# Tuning a minibinder against bacterial single-stranded DNA-binding protein

The target is a bacterial single-stranded DNA-binding protein.

Target sequence: MFNSLILKVMATSTNNTNSFNLSGFVAVNANIRNFEKSSVARFPLSVSRTEANGDESIRKSALVNCECWRKSEDASTFELLKKGKLVQVSGFIRPEEWTSEDGTKHNRIVFVATSVSELSTEKKTDGKKSAKGKASKKKAA

Starting binder: QSEEMYRLFFAQFPLEELERWYANSAADLREAEARGEPEEYLEDMRAFLRVMREEIEELRRRRAAQ

Backbone model:
Amino acid sequence: MFNSLILKVMATSTNNTNSFNLSGFVAVNANIRNFEKSSVARFPLSVSRTEANGDESIRKSALVNCECWRKSEDASTFELLKKGKLVQVSGFIRPEEWTSEDGTKHNRIVFVATSVSELSTEKKTDGKKSAKGKASKKKAA
Amino acid sequence: QSEEMYRLFFAQFPLEELERWYANSAADLREAEARGEPEEYLEDMRAFLRVMREEIEELRRRRAAQ
Repeated sequence: MFNSLILKVMATSTNNTNSFNLSGFVAVNANIRNFEKSSVARFPLSVSRTEANGDESIRKSALVNCECWRKSEDASTFELLKKGKLVQVSGFIRPEEWTSEDGTKHNRIVFVATSVSELSTEKKTDGKKSAKGKASKKKAA
Repeated sequence: QSEEMYRLFFAQFPLEELERWYANSAADLREAEARGEPEEYLEDMRAFLRVMREEIEELRRRRAAQ
């Protein structure tokens, strides 16, 4: 009974939203570590938001600490994690703790990407091949 | 301003993790230079690496002082 109530609270917590959906630029190539059956890529995602400030707007930016895991047979995902790529990233967050040599405890938030896709650059390229007027004006003349 | 954002980011990492990241990113810069990437792109990589090196040196000084 007691453990059932705790499990129900944990199931409710599992059903609580712990998800993110972000887009931004990969600030540097991902730092990749390889293990026996998996690899992890860690990368800073540059995320910005324009905020209203009276009659003005202010752009605010942050580097978000992201990680992405893959099995060794999935070779394509990490190719998106190169500097300058515009990506959409979704997943969940988790805390990580570490202790420095002087005994100070640190806590950081890791954004665990379960999905990464290239965003808008491909869509703009596909949608723009005739929009420049170069071919259409030439053909129309 | 970008440098402040980089420093805040690096502050959440232990020294050994930053050292590994620096080495990989330095190799990436050499590779990007060899590919002939635009100078603005390269300068941004150099700025990121410079700020990371500064943080690494600070953490090394703290460890040596202990």

The structures and binding effects described here may be plausible, but all are computed, not measured.

## 1. P14A/E17N

What does P14A/E17N do to the starting binder? The variant ranks far lower, with no reliable pose, and is dropped. Originally, loop residue P14 rests against the target's W98, while E17 in helix 2 forms salt bridges with the target's R42 and R108. Losing the rigid ring, the negative charge or both could be responsible.

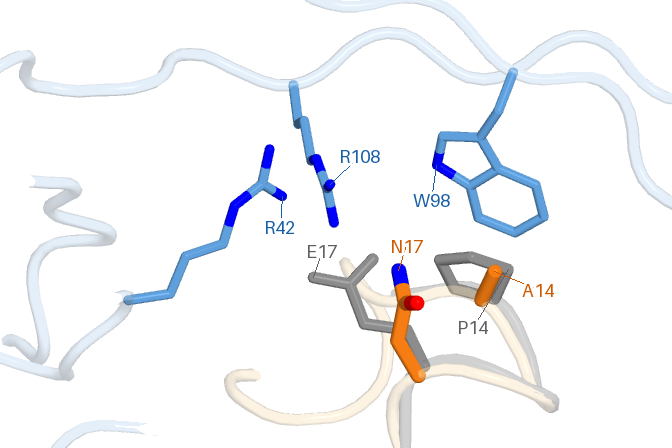
P14A/E17N overlaid on the earlier pose, with old side chains gray, new ones orange and target residues R42, W98 and R108 blue. Only one of the repeated predictions is pictured each time, with dashes for its possible hydrogen bonds; the text follows the consensus of the predictions, so the two can differ.

## 2. R20D/P38S/M52Q

How does R20D/P38S/M52Q compare with the start? Predicted binding is stronger, and all three swaps carry forward. In helix 2, R20 holds a positive charge near the target's R33, whereas D20 hydrogen-bonds to the target's N31. Relief of repulsion is a likely explanation, since binder positions 38 and 52 make no lasting target contact, but no swap is tested alone.

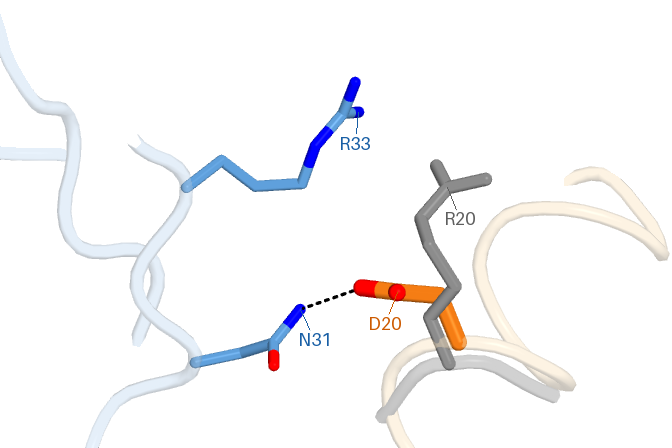
R20D beside the target's N31 and R33.

## 3. F13M/D20E/M45E

What follows from adding F13M/D20E/M45E? The variant underperforms in silico and is set aside. E20 and E45 form salt bridges with the target's R33 and K83, respectively. However, D20's hydrogen bond disappears, and where the loop's F13 lies against the target's R42 and R108, M13 only grazes its W98 and R108. The new charge pairs apparently cannot cover these losses.

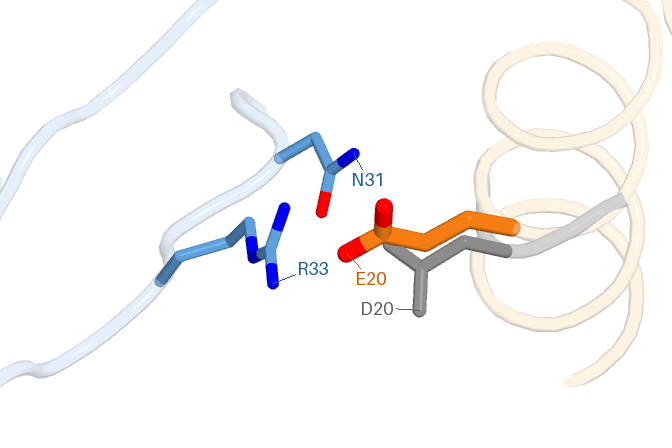
D20E with the target's N31 and R33.

## 4. Q12S/Y41V

Does Q12S/Y41V shift the ranking? It stays about level, and neither swap is kept. In helix 1, S12 still touches the target's R108, though without Q12's backbone hydrogen bond. In helix 3, V41 meets the target's K83 as tyrosine does. Both positions seem to tolerate a smaller side chain.

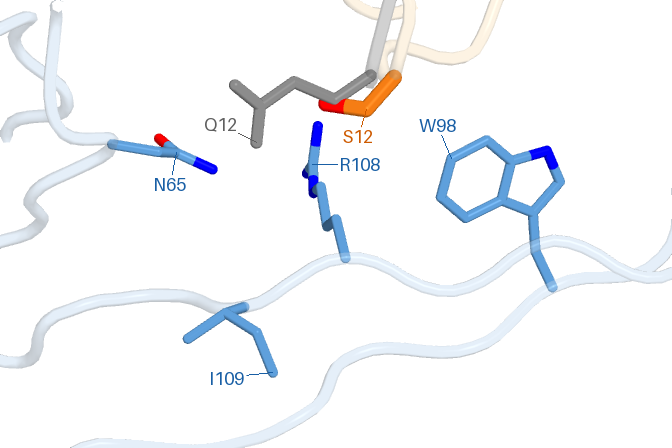
Q12S near the target's N65, W98 and R108.

## 5. F9R/Y41R

How do the arginines of F9R/Y41R fare? Predicted binding is far weaker, with no dependable pose, so both are discarded. In the best design so far, helix 1 sets F9 against the target's P44, L63 and N65. Arginine would bring charge into that largely nonpolar patch, while the binder's R41 could repel the target's K83.

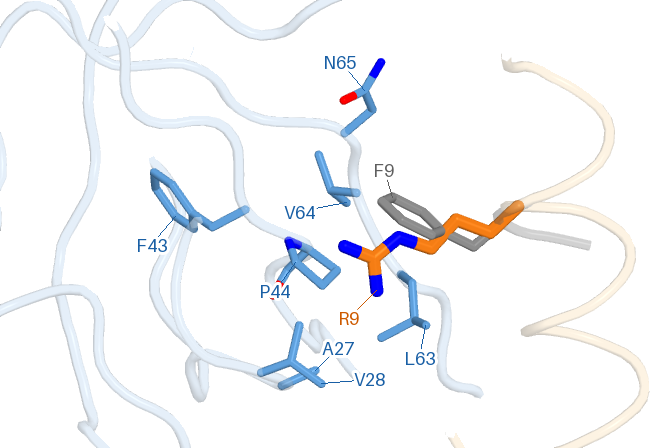
F9R overlaid on the earlier pose, near the target's P44, L63 and N65.

## 6. M5R/Y6W/P14Y

Where does M5R/Y6W/P14Y land? It ranks far lower, cannot be placed with confidence and is dropped. Before the swaps, M5 lies along the target's strand at S61, A62 and L63, Y6 shares that leucine, and P14 meets the target's W98. A new charge and two bulkier side chains may disrupt this fit, though their effects cannot be separated.

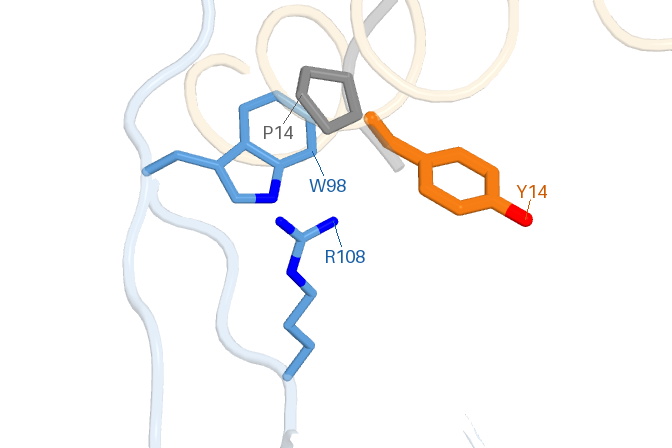
P14Y overlaid on the earlier pose, beside the target's W98 and R108.

## 7. Q12F/E17N

What happens with Q12F/E17N? It underperforms badly in silico and is left behind. F12 still touches the target's R108, with its backbone hydrogen bond now going to the target's W98. N17 loses the salt bridges and only brushes the target's R33. Both variants containing E17N fall sharply, which suggests that the acid matters, although neither isolates it.

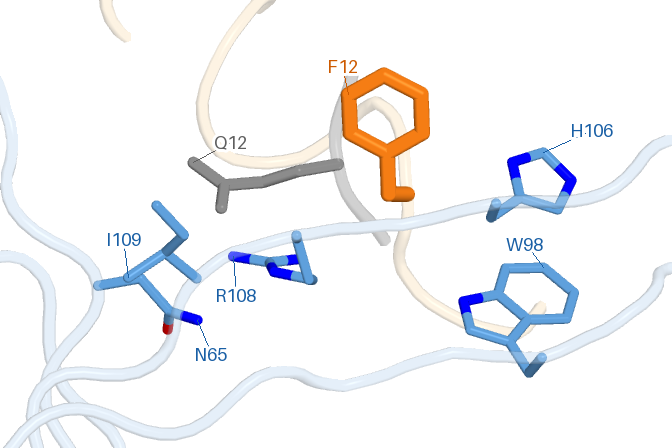
Q12F among the target's N65, W98 and R108.

## 8. Y6L/P14S/W21F

Which way does Y6L/P14S/W21F move predicted binding? It becomes weaker, and the swaps are not kept. L6 scarcely reaches the target's L63, while S14 still meets the target's W98. In helix 2, F21 retains the target's N31 and P44 but trades its R42 for V28. The binder's F13 also loses the target's R108, so looser packing is a plausible cause.

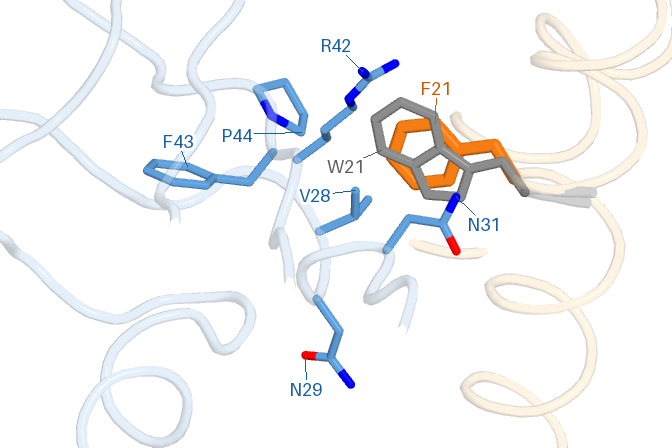
W21F facing the target's V28, N31, R42 and P44.

## 9. F9Q/Y41W

What is the effect of F9Q/Y41W? The ranking hardly changes, and the best design so far stands. Q9 gives up the target's P44 but still touches its L63 and hydrogen-bonds to its N65, perhaps compensating for the missing ring. W41 stays against the target's K83. The binder's E17 loses its salt bridge to the target's R42 without evident cost.

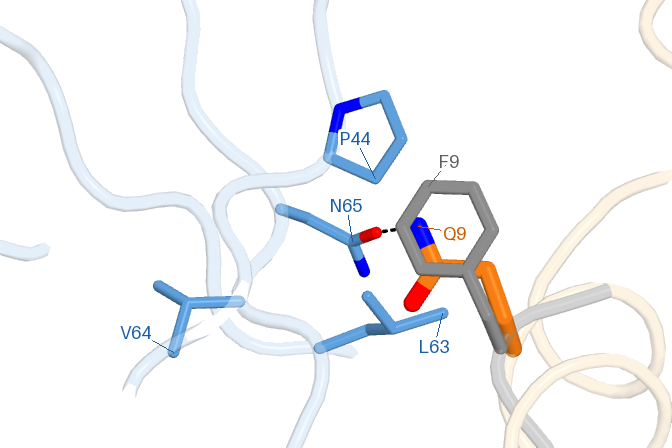
F9Q beside the target's P44, L63 and N65.

## 10. F9N/W21N

How does the binder respond to F9N/W21N? It ranks far lower and has no trustworthy pose, so both swaps are dropped. F9 and W21 share the target's P44, and W21 also covers the target's N31 and R42. Short, polar asparagines probably cannot fill the space left by both rings.

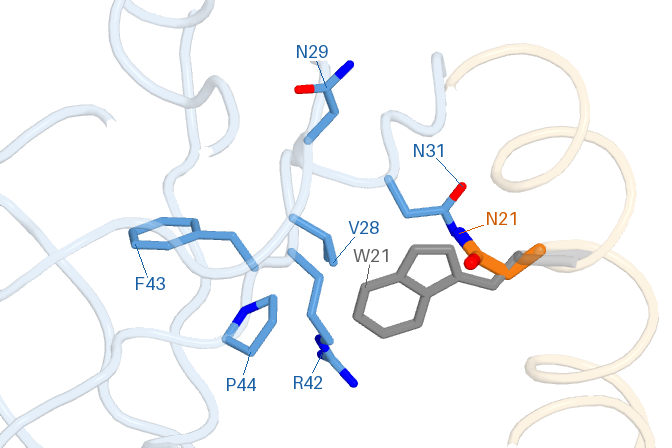
W21N overlaid on the earlier pose, near the target's N31, R42 and P44.

## 11. F9I/F13S/F48Y

What about F9I/F13S/F48Y? Modelled binding is far weaker, and the variant is discarded. I9 keeps F9's partners, S13 replaces aromatic packing with a hydrogen bond to the target's R108, and Y48 in helix 3 reaches the target's K83 as well as its V28. Meanwhile, the binder's M5, Y6 and Q12 lose packing against the target's A62, L63 and R108, respectively, suggesting that helix 1 sits less snugly.

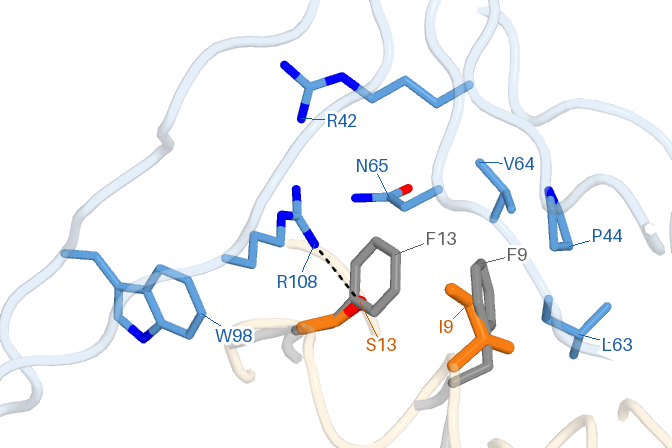
F9I/F13S with the target's P44, L63, N65 and R108.

## 12. Q1P/A26V

Does Q1P/A26V make a difference? It outperforms the best design so far in silico and takes its place. Unlike Q1, P1 settles against the target's L63, possibly extending the nonpolar contact beside helix 1. Position 26 in helix 2 has no stable target contact either way, though it may help indirectly. E17 again loses its bridge to the target's R42.

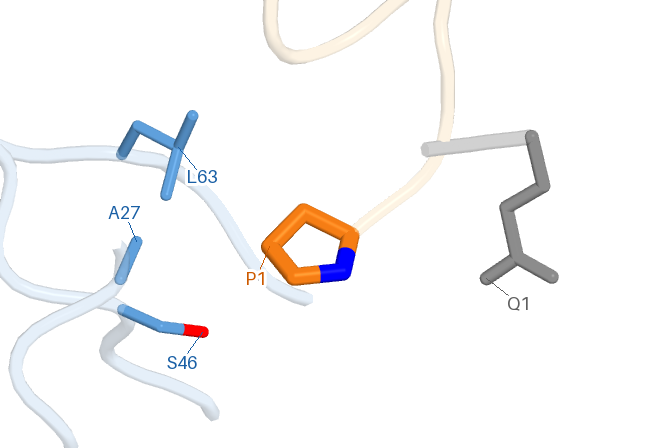
Q1P near the target's A27, S46 and L63, with the old binder overlaid on the new pose.

## 13. F13Q/A47L

How does F13Q/A47L compare? It ranks lower and is not retained. Q13 hydrogen-bonds to the target's R108 in place of F13's packing, and the binder's Q12 loses its hold on that arginine. Position 47 in helix 3 stays clear of the target. A flat ring seems to suit arginine's planar group better than a polar partner does here.

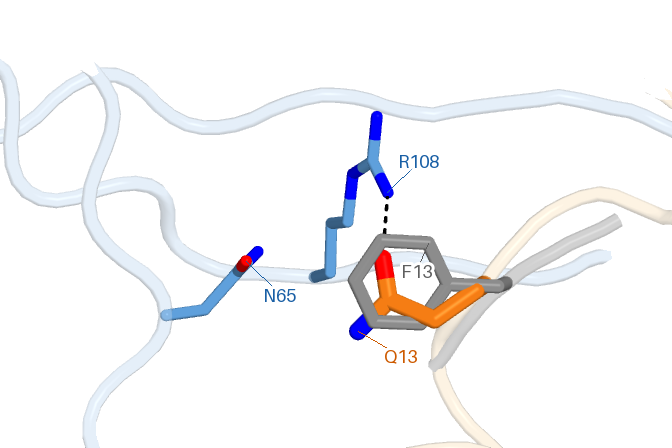
F13Q beside the target's N65 and R108.

## 14. L8A/E37R

What does L8A/E37R change? Predicted binding is much the same, and the variant is not adopted. Neither position 8 in helix 1 nor position 37 in a loop engages the target steadily, before or after, which fits the neutral result.

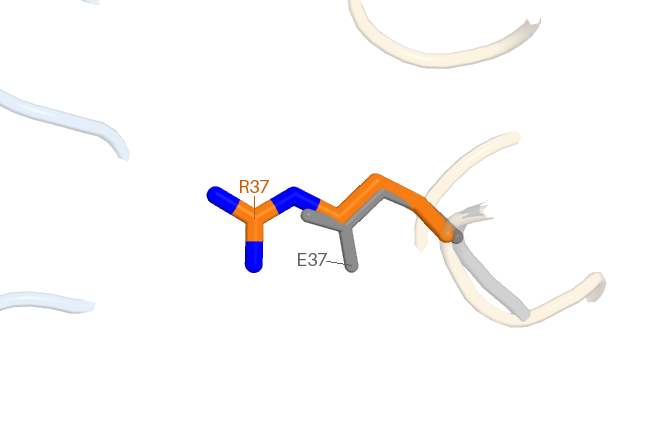
E37R, with no target residue close enough to draw.

## 15. L8A/F10V

And the pairing L8A/F10V? This variant ranks higher and becomes the best design so far. Neither helix 1 position makes a lasting target contact, but Y6 now reaches the target's V28 and F9 the target's F43. The binder's E16 also approaches the target's like-charged E101. A subtle repositioning of the helix may explain the gain. The previous variant points toward F10V, although L8A could contribute in combination.

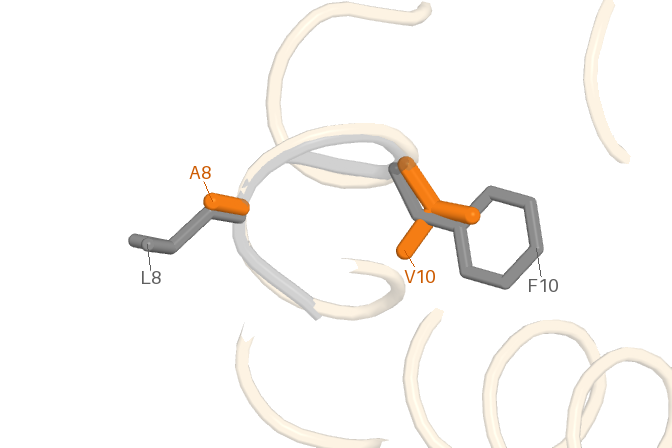
L8A/F10V, with no target residue near enough to show.

## 16. F9P/D28L/D44E

Where does F9P/D28L/D44E leave the binder? Predicted binding is far weaker, no convincing pose emerges, and the swaps are dropped. Proline removes F9's ring and probably distorts helix 1, since it cannot donate a backbone hydrogen bond. Changes to D28, which touches the target's N29, and D44, which pairs with the target's K83, may add to the damage.

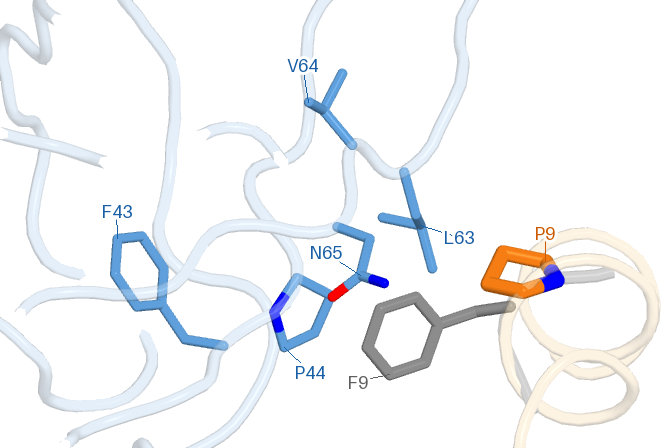
F9P overlaid on the earlier pose, near the target's F43, P44, L63 and N65.

## 17. W21D/R63K

How does W21D/R63K perform? It underperforms in silico and is not kept. In helix 3, K63 preserves the salt bridge to the target's E101. D21 hydrogen-bonds to the target's N31 but no longer covers its R42 and P44, and the binder's F9 loses the target's F43. The missing tryptophan surface is the likelier cause.

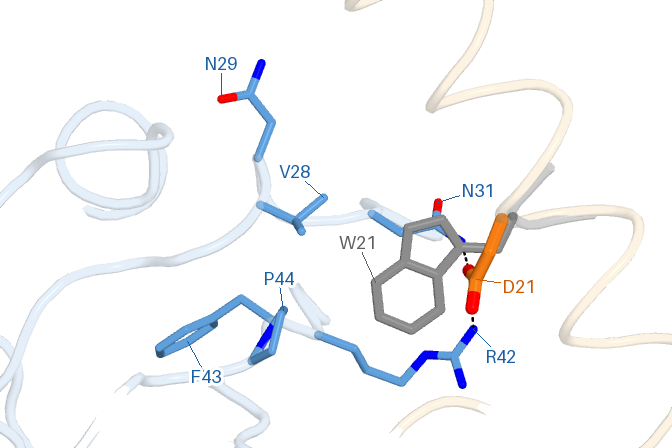
W21D with the target's N31, R42 and P44.

## The resulting design

The best design overall is variant 15, which carries Q1P/L8A/F10V/R20D/A26V/P38S/M52Q. It ranks far higher than the start, and its interface is predicted with confidence.

Final binder: PSEEMYRAFVAQFPLEELEDWYANSVADLREAEARGESEEYLEDMRAFLRVQREEIEELRRRRAAQ

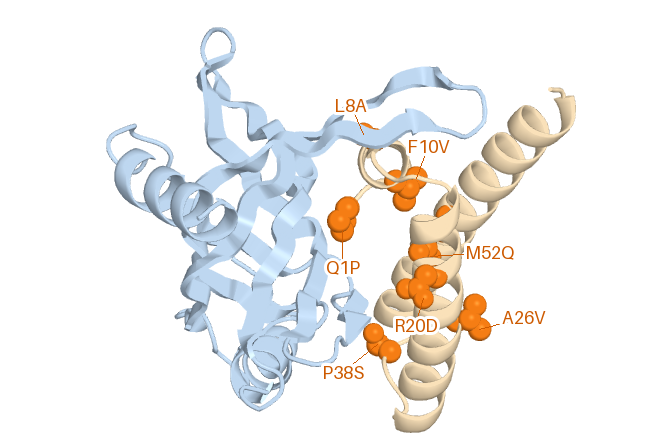
The final complex, with the target pale blue, the binder pale orange and side chains that differ from the start as orange spheres.

## What this target wants from a binder

The predictions favor nonpolar cover over the target's strands. The binder's P1, M5, Y6 and F9 gather around the target's L63, while a large aromatic, W21, spans the target's N31, R42 and P44. In the binder's first loop, they favor an aromatic at 13 against the target's R108 and proline at 14 against its W98.

Around this packing, they favor complementary charges. In the final model, the binder's E17 pairs with the target's R42 and R108, although the R42 bridge appears dispensable. The binder's D20, D44 and R63 pair with the target's R33, K83 and E101, respectively. Binder positions 12 and 41 allow some variety, and position 9 accepts glutamine alongside Y41W.

Because the swaps come in groups, individual lessons remain inferences. Still, the predictions argue against arginine or proline at binder position 9, small polar residues at 21, removing the ring at 13, neutralizing 17, and placing positive charge beside the target's basic residues.